User: The site I care about on the RES domain-containing protein from Polyangiales poses a mixed problem. A helix offers acids, glutamines and glycines, while the strands and loops beside it offer a tryptophan, a leucine and prolines. A binder has to bury grease against one part and satisfy charge and polarity on the other. The starting binder is a nanobody, and I number both chains sequentially.
Target sequence: MKLWRFTDPFDYRFARAGRVGGTWQDGEYKIRARNIVLDWESGSDIVGDFTWPGFDTDLVVTDGVGQALQESGVAGFDLRPVEMQESAEPAKRRSKKSRVKLPYEGPPLWDLWVTAWTASDRELSTLHEVLRDDGSSQLEVVGAQRWERVWDQQRMELVSVLHPRVEGQALVVPKMRGVFRVEEFPAWVFCTDDVKALIENHDFKNVSFLEMGDVLDR
Starting nanobody: QVQLVESGGSLVQPGGSLRLSCAASGRTSSIYTIGWFRQAPGKEREFVAAINWKTGSTNYADSAKGRFTLSRDNTKNTVYLQMNSLKPDDTAVYYCAALLIKTSSTDPRYYRYWGQGTQVTVSS

Computed backbone of the complex, before any changes:
């Protein structure tokens, strides 16, 4: 069974918001002491089925997504309330671009709060410690799908290239199903094939996936 | 794709009784809970009562307990709010709403579909 992670497609047809509230404590990703507070950005007022207020870490979903997950018996999450605030920035020259307005009248939104955790199989996973410019190190999954921005000499611009999954490499986790986080990569949200298929079969918008490795049968 | 239509609102005297109806149509199998909310002029919309669509389990606001009874007719996809011992403070537009996910039933922000409302007036 394949291991996938949720990722922001950066589809600017849909509204974007930053997180101005909600905190991570005690292992950064295991406790949310306060509800997420969204600050909607200019650019679009079309609320997607997914909203990405904190890179790939925070998943805000519509009640339609929440319903689909609950009805299918997907495990590993709670739906937590989401709050919204008006921008604290002083009024400047009015932008002509759309923005989600308050009071909010779009579909109900929920923090898809992941409660299930697992750890990598260190013997079967291909993990690499990489030194960063500041002298710190981080763990990298080798052979997972990833996007890279590369210079295209012919087009004279940066383009996105998808590096495919390398079979026999990448991340391996013990038997697990539903949505979950992995201790070595706590900022990412992972899922199994059935969850990915469920989301794709409903044609939910503003979400994408990267193949990260494999889930063991045991 | 759920439509809700309220009916039964009218003028009644204090101490009187009234039965409101909420008829659901469309994809009614998606409903987790039907809730009743009310809004008086100049006030925020407030929770009155909710009934779980499948189990019939009910939940009431403190102001409704002992006076209001919520029930469902499974054969008609209709929910009834029986209101007894009505008071002038019960004067409001009453709304039914559909909640699609398993969560707290008291927060109107999480209800997806709303009826147009029915006026209840309690006056001598």
């Amino acid at each position: 069974m394949k291991l996938w992670r949720f990722t922001d497609p950066f589809d600017y047809r849909f509204a974007r918001a930053g997180r101005v509230g909600g905190t991570w404590q005690d292992g950064e990703y295991k406790i949310r002491a306060r509800n997420i507070v969204l600050d909607w950005e200019s650019g679009s007022d079309i609320v997607g089925d997914f909203t990405w207020p904190g890179f790939d870490t925070d998943l805000v979903v519509t009640d339609g997504v929440g319903q689909a997950l609950q009805e299918s018996g997907v495990a590993g999450f709670d739906l937590r309330p989401v709050e919204m605030q008006e921008s604290a920035e002083p009024a400047k020259r009015r932008s002509k671009k759309s923005r989600v307005k308050l009071p909010y009248e779009g579909p109900p939104l929920w923090d898809l709060w992941v409660t299930a955790w697992t750890a990598s199989d260190r013997e079967l996973s291909t993990l690499h410690e990489v030194l960063r410019d500041d002298g710190s190190s981080q763990l990298e999954v080798v052979g997972a799908q990833r996007w890279e921005r590369v210079w295209d000499q012919q087009r004279m611009e940066l383009v996105s290239v998808l590096h495919p999954r390398v079979e026999g490499q990448a991340l391996v986790v013990p038997k697990m199903r539903g949505v979950f986080r992995v201790e070595e990569f706590p900022a990412w949200v992972f899922c199994t094939d059935d969850v990915k298929a469920l989301i794709e079969n409903h044609d939910f918008k503003n979400v994408s996936f990267l193949e990260m490795g494999d889930v063991l049968d045991r | 794709q759920v439509q809700l239509v309220e009916s039964g609102g009218s003028l009644v005297q204090p101490g009187g009784s009234l039965r409101l109806s909420c008829a659901a149509s469309g994809r009614t199998s998606s409903i987790y809970t039907i809730g009743w909310f009310r809004q008086a002029p100049g006030k925020e919309r407030e929770f009155v009562a909710a009934i779980n669509w499948k189990t019939g389990s009910t939940n009431y606001a403190d102001s409704a307990k002992g006076r209001f009874t919520l029930s469902r007719d499974n054969t008609k996809n209709t929910v009834y709010l029986q209101m007894n011992s009505l008071k002038p403070d019960d004067t409001a537009v009453y709304y039914c709403a559909a909640l699609l996910i398993k969560t707290s039933s008291t927060d109107p922000r999480y209800y997806r579909y709303w009826g147009q409302g029915t006026q209840v007036t309690v006056s001598s």
How does it meet that problem?

Expert: Mostly with its third loop, CDR3. Everything here, structures and outcomes alike, comes from a prediction model; no binding has been measured. In the model, the binder's Ile101 lies against the target's Asp63, Gly66, Gln67, Leu79 and Trp110. Thr103 and Tyr110 also touch Trp110, and Tyr110 reaches Pro81. Arg112 pairs with Asp63 and Arg109 with Glu83, while Lys102 hydrogen-bonds to Gln70 through its backbone. From CDR1, the backbone of Ser30 does the same with Gln67.

User: Consider Leu100 to Ile in CDR3. The leucine makes only slight contact with the target's Asp63 and Gln67. Does the change matter?

Expert: It is predicted to be advantageous, so Ile100 joins the running best. The isoleucine sits more fully against Asp63 and Gln67, and its backbone gains a hydrogen bond to Gln67. The two side chains are equally greasy, so the difference probably lies in shape.

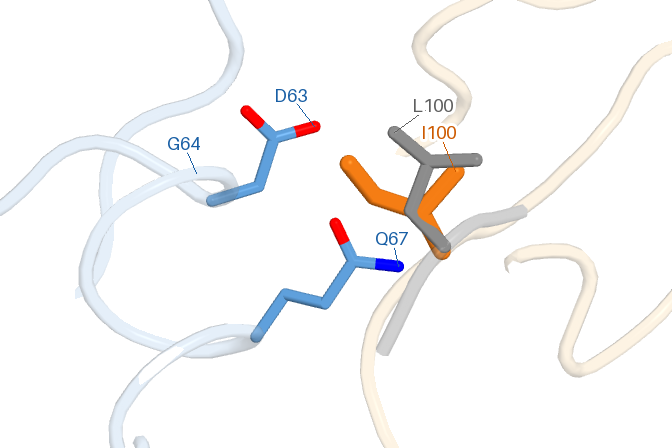
Leu100 to Ile, with the old side chain gray, the new one orange, and the target's Asp63, Gly64 and Gln67 blue. These views use one predicted model apiece and draw its polar contacts as dashes; the text counts only contacts that most of the models share.

User: Next, two substitutions together: Ser30 to Thr in CDR1, whose backbone bonds to Gln67, and Ile101 to Val in CDR3, at the centre of the greasy contact.

Expert: The pair is predicted to be severely damaging, and the running best stands. The model finds no placement it trusts, so the new contacts can't be read. Nor can this variant say which substitution is responsible.

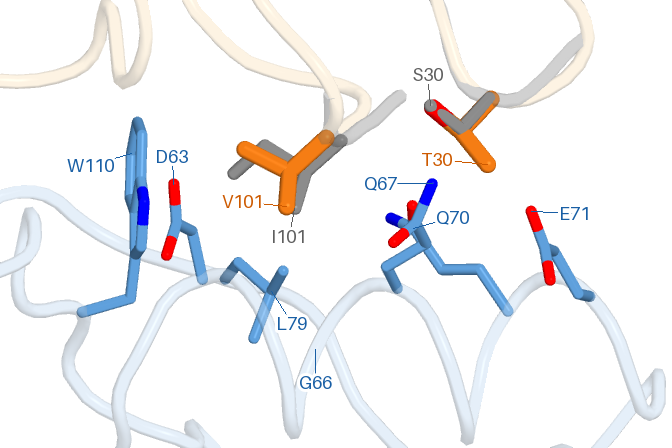
Ser30 to Thr and Ile101 to Val, laid onto the earlier design's pose, near the target's Asp63, Gln67, Leu79 and Trp110.

User: Then take Ile101 to Val alone, with the same isoleucine touching Asp63, Gly66, Gln67, Leu79 and Trp110.

Expert: Alone, it is still predicted to be very harmful, and Ile101 stays. Again the binder has no reliable placement. Valine is smaller than isoleucine, so lost greasy surface is a plausible cause in this setting.

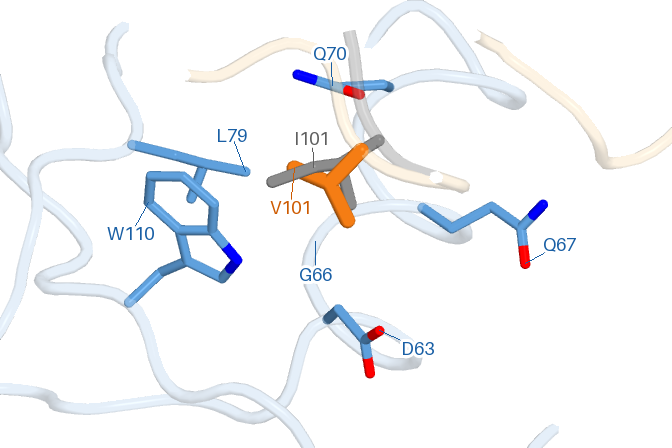
Ile101 to Val alone, laid onto the earlier design's pose, near the target's Asp63, Gly66, Gln67, Leu79 and Trp110.

User: What about Arg112 to Ser, near the end of CDR3? The arginine rests on Asp63 and forms a salt bridge with it.

Expert: A large loss: the substitution is predicted to be severely damaging and is dropped. The binder moves, Ser112 meets the target's Pro108 instead, and Ile100 and Ile101 give up contacts with Gln67 and, for Ile101, Asp63. Serine has no charge to offer Asp63, which likely contributes.

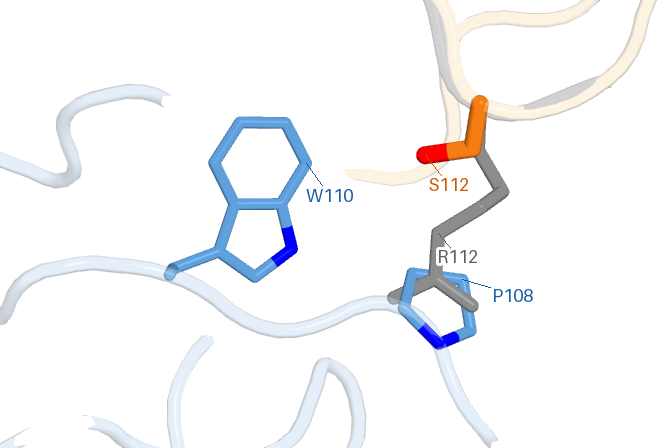
Arg112 to Ser, with the old binder laid onto the new pose, beside the target's Pro108 and Trp110.

User: Now Ser30 to Thr with Thr103 to Val. Ser30 gives its backbone bond to Gln67, and Thr103 lies on Trp110.

Expert: Together they are predicted to be harmful, plainly but less drastically, so neither is kept. Thr30 now lies against Gln67 without the listed hydrogen bond, Val103 still touches Trp110, and Ile100 loses its backbone bond to Gln67. Those lost bonds may explain the result, but the two substitutions aren't separated here.

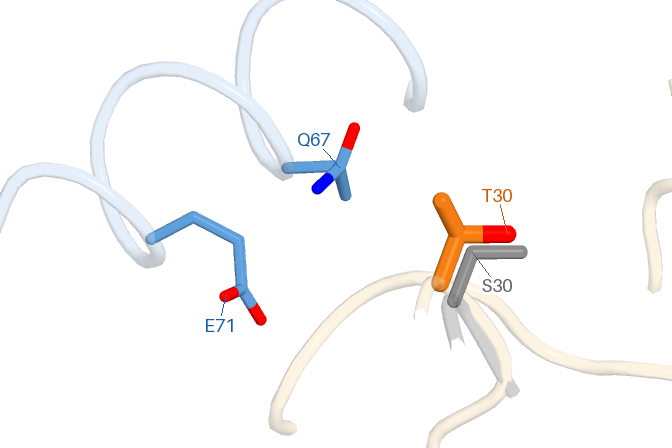
Ser30 to Thr, from the variant that also changes Thr103, near the target's Gln67 and Glu71.

User: Suppose Ile100 becomes Gly. The isoleucine covers Asp63 and Gln67 and has the backbone bond to Gln67.

Expert: That is predicted to be hugely damaging, and Ile100 remains. No trustworthy pose emerges. Glycine has no side chain with which to cover the helix, and it makes a loop more flexible; either could be the cause.

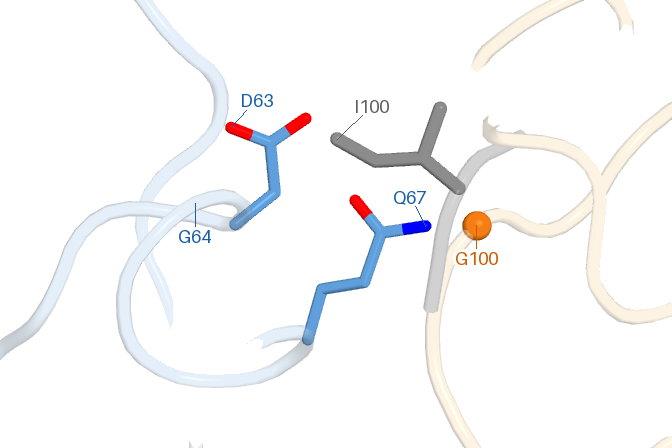
Ile100 to Gly, near the target's Asp63, Gly64 and Gln67.

User: And a polar residue there, with a different greasy one beside it: Ile100 to Ser plus Ile101 to Leu? The first covers Asp63 and Gln67; the second reaches from Asp63 across to Trp110.

Expert: The double substitution is predicted to be extremely harmful, leaving the running best unchanged. The model can't place the binder with confidence. Serine brings less greasy surface, which may hurt, but leucine's share of the loss is unknown.

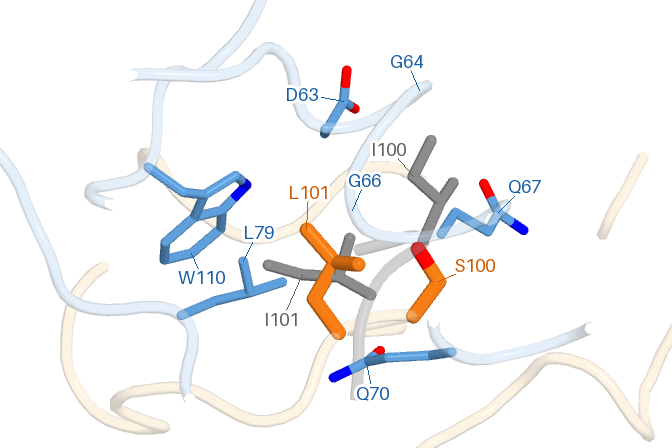
Ile100 to Ser and Ile101 to Leu, near the target's Asp63, Gly66, Gln67, Leu79 and Trp110.

User: Try Tyr110 to Asn. In the running best, this CDR3 tyrosine lies on Pro81 and Trp110, and its side chain hydrogen-bonds to the backbone of Val82.

Expert: In this background, it is predicted to be severely damaging, so Tyr110 is retained. No dependable placement is found. Asparagine is smaller and lacks the aromatic ring, a likely handicap beside proline and tryptophan.

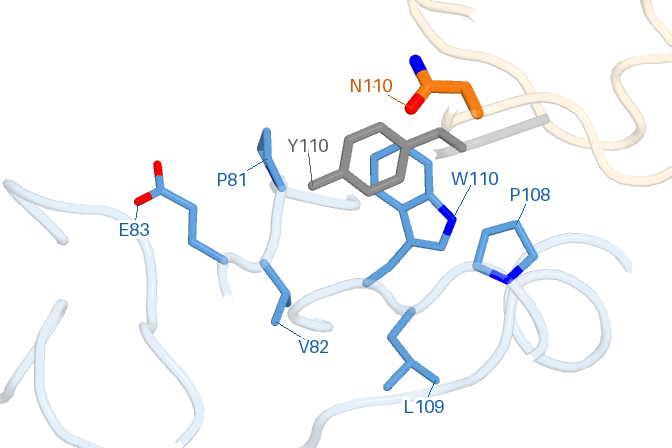
Tyr110 to Asn, near the target's Pro81, Val82, Glu83 and Trp110.

User: Thr103 to Val has been seen only in company. What does it do by itself, given that Thr103 rests on Trp110?

Expert: By itself, it is predicted to be harmful, a plain step down rather than a collapse, and Thr103 stays. Val103 keeps the contact with Trp110. The contacts therefore don't explain the loss.

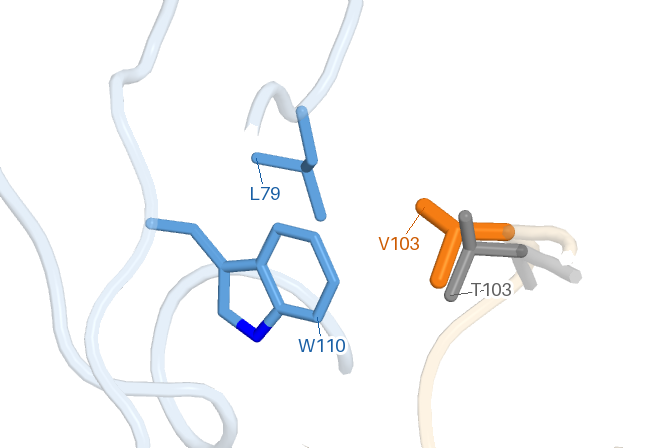
Thr103 to Val, near the target's Leu79 and Trp110.

User: Here is a larger change, all in CDR3: Lys102 to Tyr, Arg109 to Glu, Tyr110 to Glu and Arg112 to Glu. Lys102 works at Gln70, Arg109 pairs with Glu83, Tyr110 covers Pro81 and Trp110, and Arg112 pairs with Asp63.

Expert: As a set, these are predicted to be profoundly damaging, and none is carried forward. The model settles on no credible pose. Placing negative charge near the target's Asp63 and Glu83 should cause repulsion, though the set can't apportion blame.

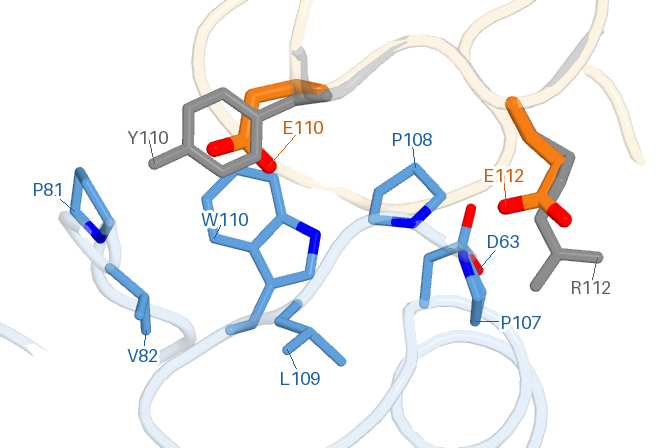
Tyr110 to Glu and Arg112 to Glu, from the fourfold variant laid onto the earlier design's pose, near the target's Asp63, Pro81 and Trp110.

User: Another foursome: Ile101 to Val, Lys102 to Arg, Thr103 to Val and Asp107 to Glu. Ile101 spans Asp63 to Trp110, Lys102 meets Gln70, Thr103 meets Trp110, and Asp107 has no steady contact with the target.

Expert: This combination is predicted to be advantageous, and all four enter the running best. Val101 keeps every contact of Ile101, and Val103 adds Leu79 to Trp110. Arg102 keeps its backbone bond to Gln70 and adds one from its side chain to that residue's backbone. Elsewhere, the binder's Arg27 pairs with Glu71, while Ile100 loses its backbone bond to Gln67. Glu107 still touches nothing steadily. Since Ile101 to Val and Thr103 to Val each do harm alone, the benefit depends on the company they keep; arginine's extra hydrogen bond may help.

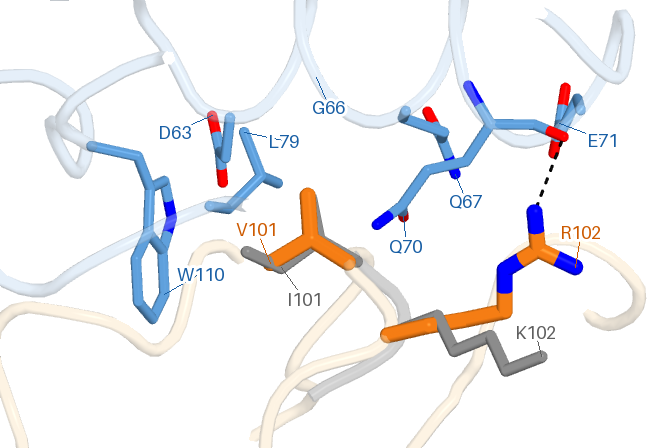
Ile101 to Val and Lys102 to Arg, from the fourfold variant, near the target's Gln67, Gln70, Glu71, Leu79 and Trp110.

User: With those in place, could Ile100 become Tyr? Ile100 still lies against Asp63 and Gln67.

Expert: The prediction is a severely harmful substitution, so Ile100 stays. Tyr100 touches Gln67 and gains a backbone bond to it, but loses Asp63. Arg27 loses its pairing with Glu71, and Tyr110 its bond to Val82. The larger side chain probably disturbs its surroundings.

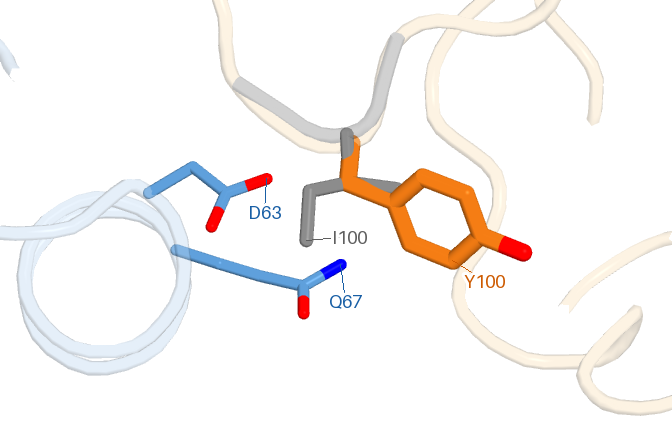
Ile100 to Tyr, near the target's Asp63 and Gln67.

User: And Arg102 to Tyr? Arg102 lies on Gln70 and bonds to it through both backbone and side chain.

Expert: It is predicted to be very damaging, and Arg102 is kept. The backbone bond to Gln70 survives, but the side chain's bond and packing go. The binder shifts, and Ser30 loses its bond to Gln67. Tyrosine lacks arginine's positive charge and its several hydrogen-bonding groups, a probable part of the cost.

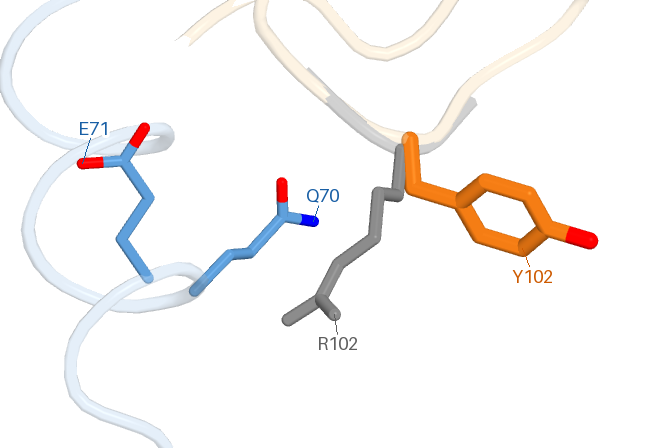
Arg102 to Tyr, near the target's Gln70 and Glu71.

User: Consider Arg102 to Lys together with Tyr110 to Glu. Arg102 holds Gln70; Tyr110 covers Pro81 and Trp110 and bonds to the backbone of Val82.

Expert: The pair is predicted to be severely harmful, and both originals remain. The pose shifts, and neither new residue has a steady contact with the target. Arg27 loses Glu71, and Arg112 no longer packs on Asp63. Swapping an aromatic ring for a charge beside greasy residues is a likely problem, but lysine's part is unresolved.

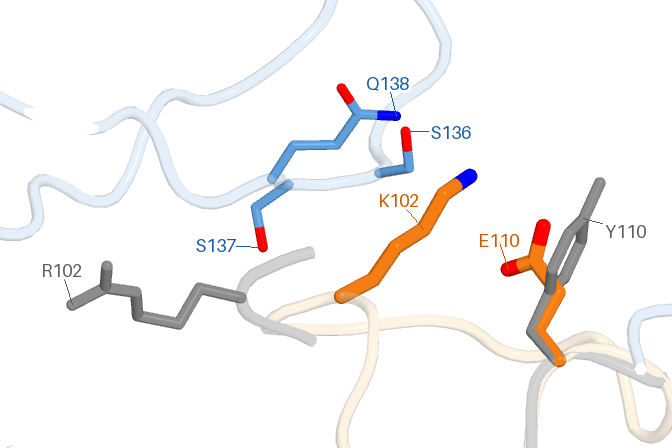
Arg102 to Lys and Tyr110 to Glu, with the old binder laid onto the new pose, near the target's Ser136, Ser137 and Gln138.

User: Would a longer greasy side chain suit position 103? Take Val103 to Met, where valine touches Leu79 and Trp110.

Expert: No: it is predicted to be greatly damaging, and Val103 stays. Met103 touches the same two target residues, so the contacts don't account for the size of the loss. Methionine's greater length and flexibility may fit poorly.

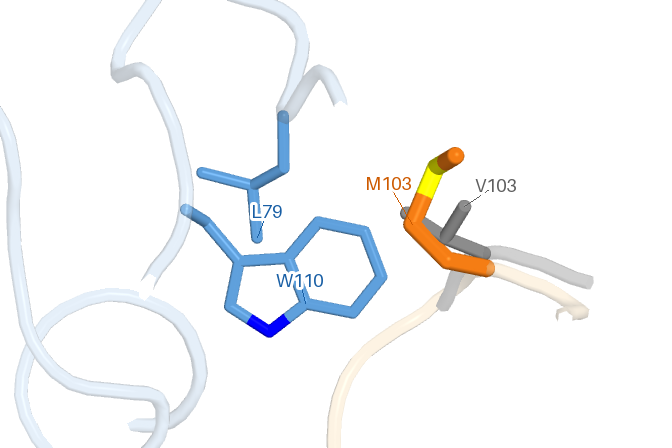
Val103 to Met, near the target's Leu79 and Trp110.

User: Return to Tyr110 to Asn, now alongside Tyr111 to Phe. Tyr110 has its contacts with Pro81, Trp110 and Val82; Tyr111 only grazes Pro108.

Expert: In this background, the pair is predicted to be helpful, and both join the running best. Asn110 keeps Trp110 but gives up Pro81 and the bond to Val82, while Phe111 still only grazes Pro108. The contacts don't explain the gain. Asn110 alone did harm earlier, so Phe111, the newer background or both may matter.

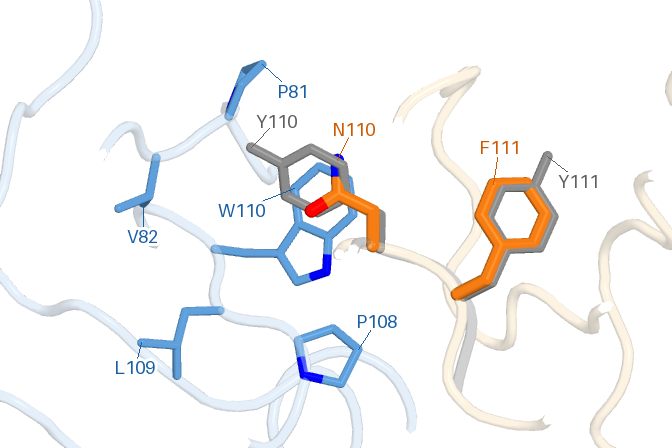
Tyr110 to Asn and Tyr111 to Phe, near the target's Pro81, Val82, Pro108 and Trp110.

User: What of Ser105 to Gln, where the CDR3 serine makes only a faint contact with Trp110?

Expert: It is predicted to be severely damaging, so Ser105 remains. Gln105 has no steady contact. Arg109 pairs with Glu83 and Arg112 reaches Pro107, but Arg27 loses Glu71 and Ser30 loses Gln67. Glutamine's extra bulk may be what disturbs the CDR1 contacts.

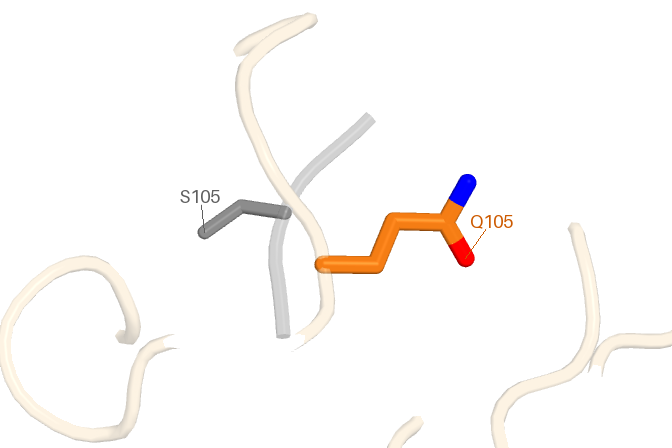
Ser105 to Gln, with the old binder laid onto the new pose and no target residue close enough to be drawn.

User: Which design stands at the end?

Expert: The one carrying Ile100, Val101, Arg102, Val103, Glu107, Asn110 and Phe111. It is predicted to be far better than the start, with a confidently modelled interface.
Final design: QVQLVESGGSLVQPGGSLRLSCAASGRTSSIYTIGWFRQAPGKEREFVAAINWKTGSTNYADSAKGRFTLSRDNTKNTVYLQMNSLKPDDTAVYYCAALIVRVSSTEPRNFRYWGQGTQVTVSS

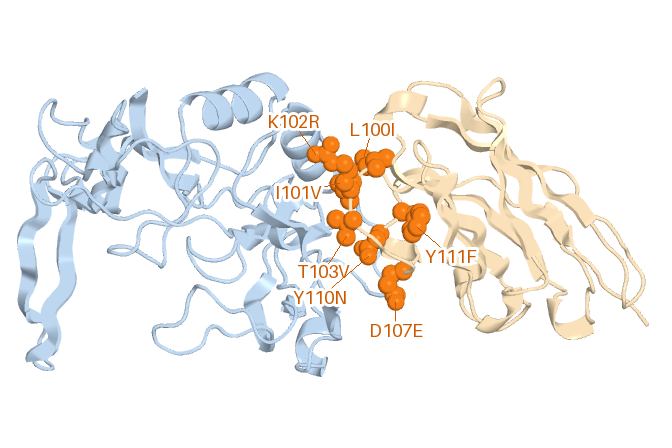
The whole final complex, with the target pale blue, the binder pale orange, and the side chains that differ from the start as orange spheres.

User: So what does this target want from a binder?

Expert: The predictions favor a compact, greasy CDR3 centre flanked by positive charge. Position 100 wants isoleucine: leucine is weaker, while glycine and tyrosine are severely harmful. Positions 101 and 103 carry the contact with Leu79 and Trp110. Valine serves at both in the final design, yet each valine fails alone in the earlier background, so they are best judged together with their neighbours. Methionine at 103 is to be avoided.

At 102, a long basic side chain suits Gln70, and tyrosine doesn't; whether arginine beats lysine is never isolated. Arginine at 112 answers Asp63, and losing it to serine is costly. Arg27 facing Glu71 and Arg109 near Val82 and Glu83 look worth keeping, though neither is tested alone. Acids at 109, 110 and 112 appear only in failing combinations, so caution is sensible, not certainty.

Position 110 depends on context: asparagine is favored only with Phe111 in the later background. Ser105 should stay small, even though it hardly touches the target. Ser30 supplies a useful backbone bond, but threonine there is never tried alone. The broader lesson is to preserve the central packing and the charge pairs, and to retest a failed substitution when its surroundings change.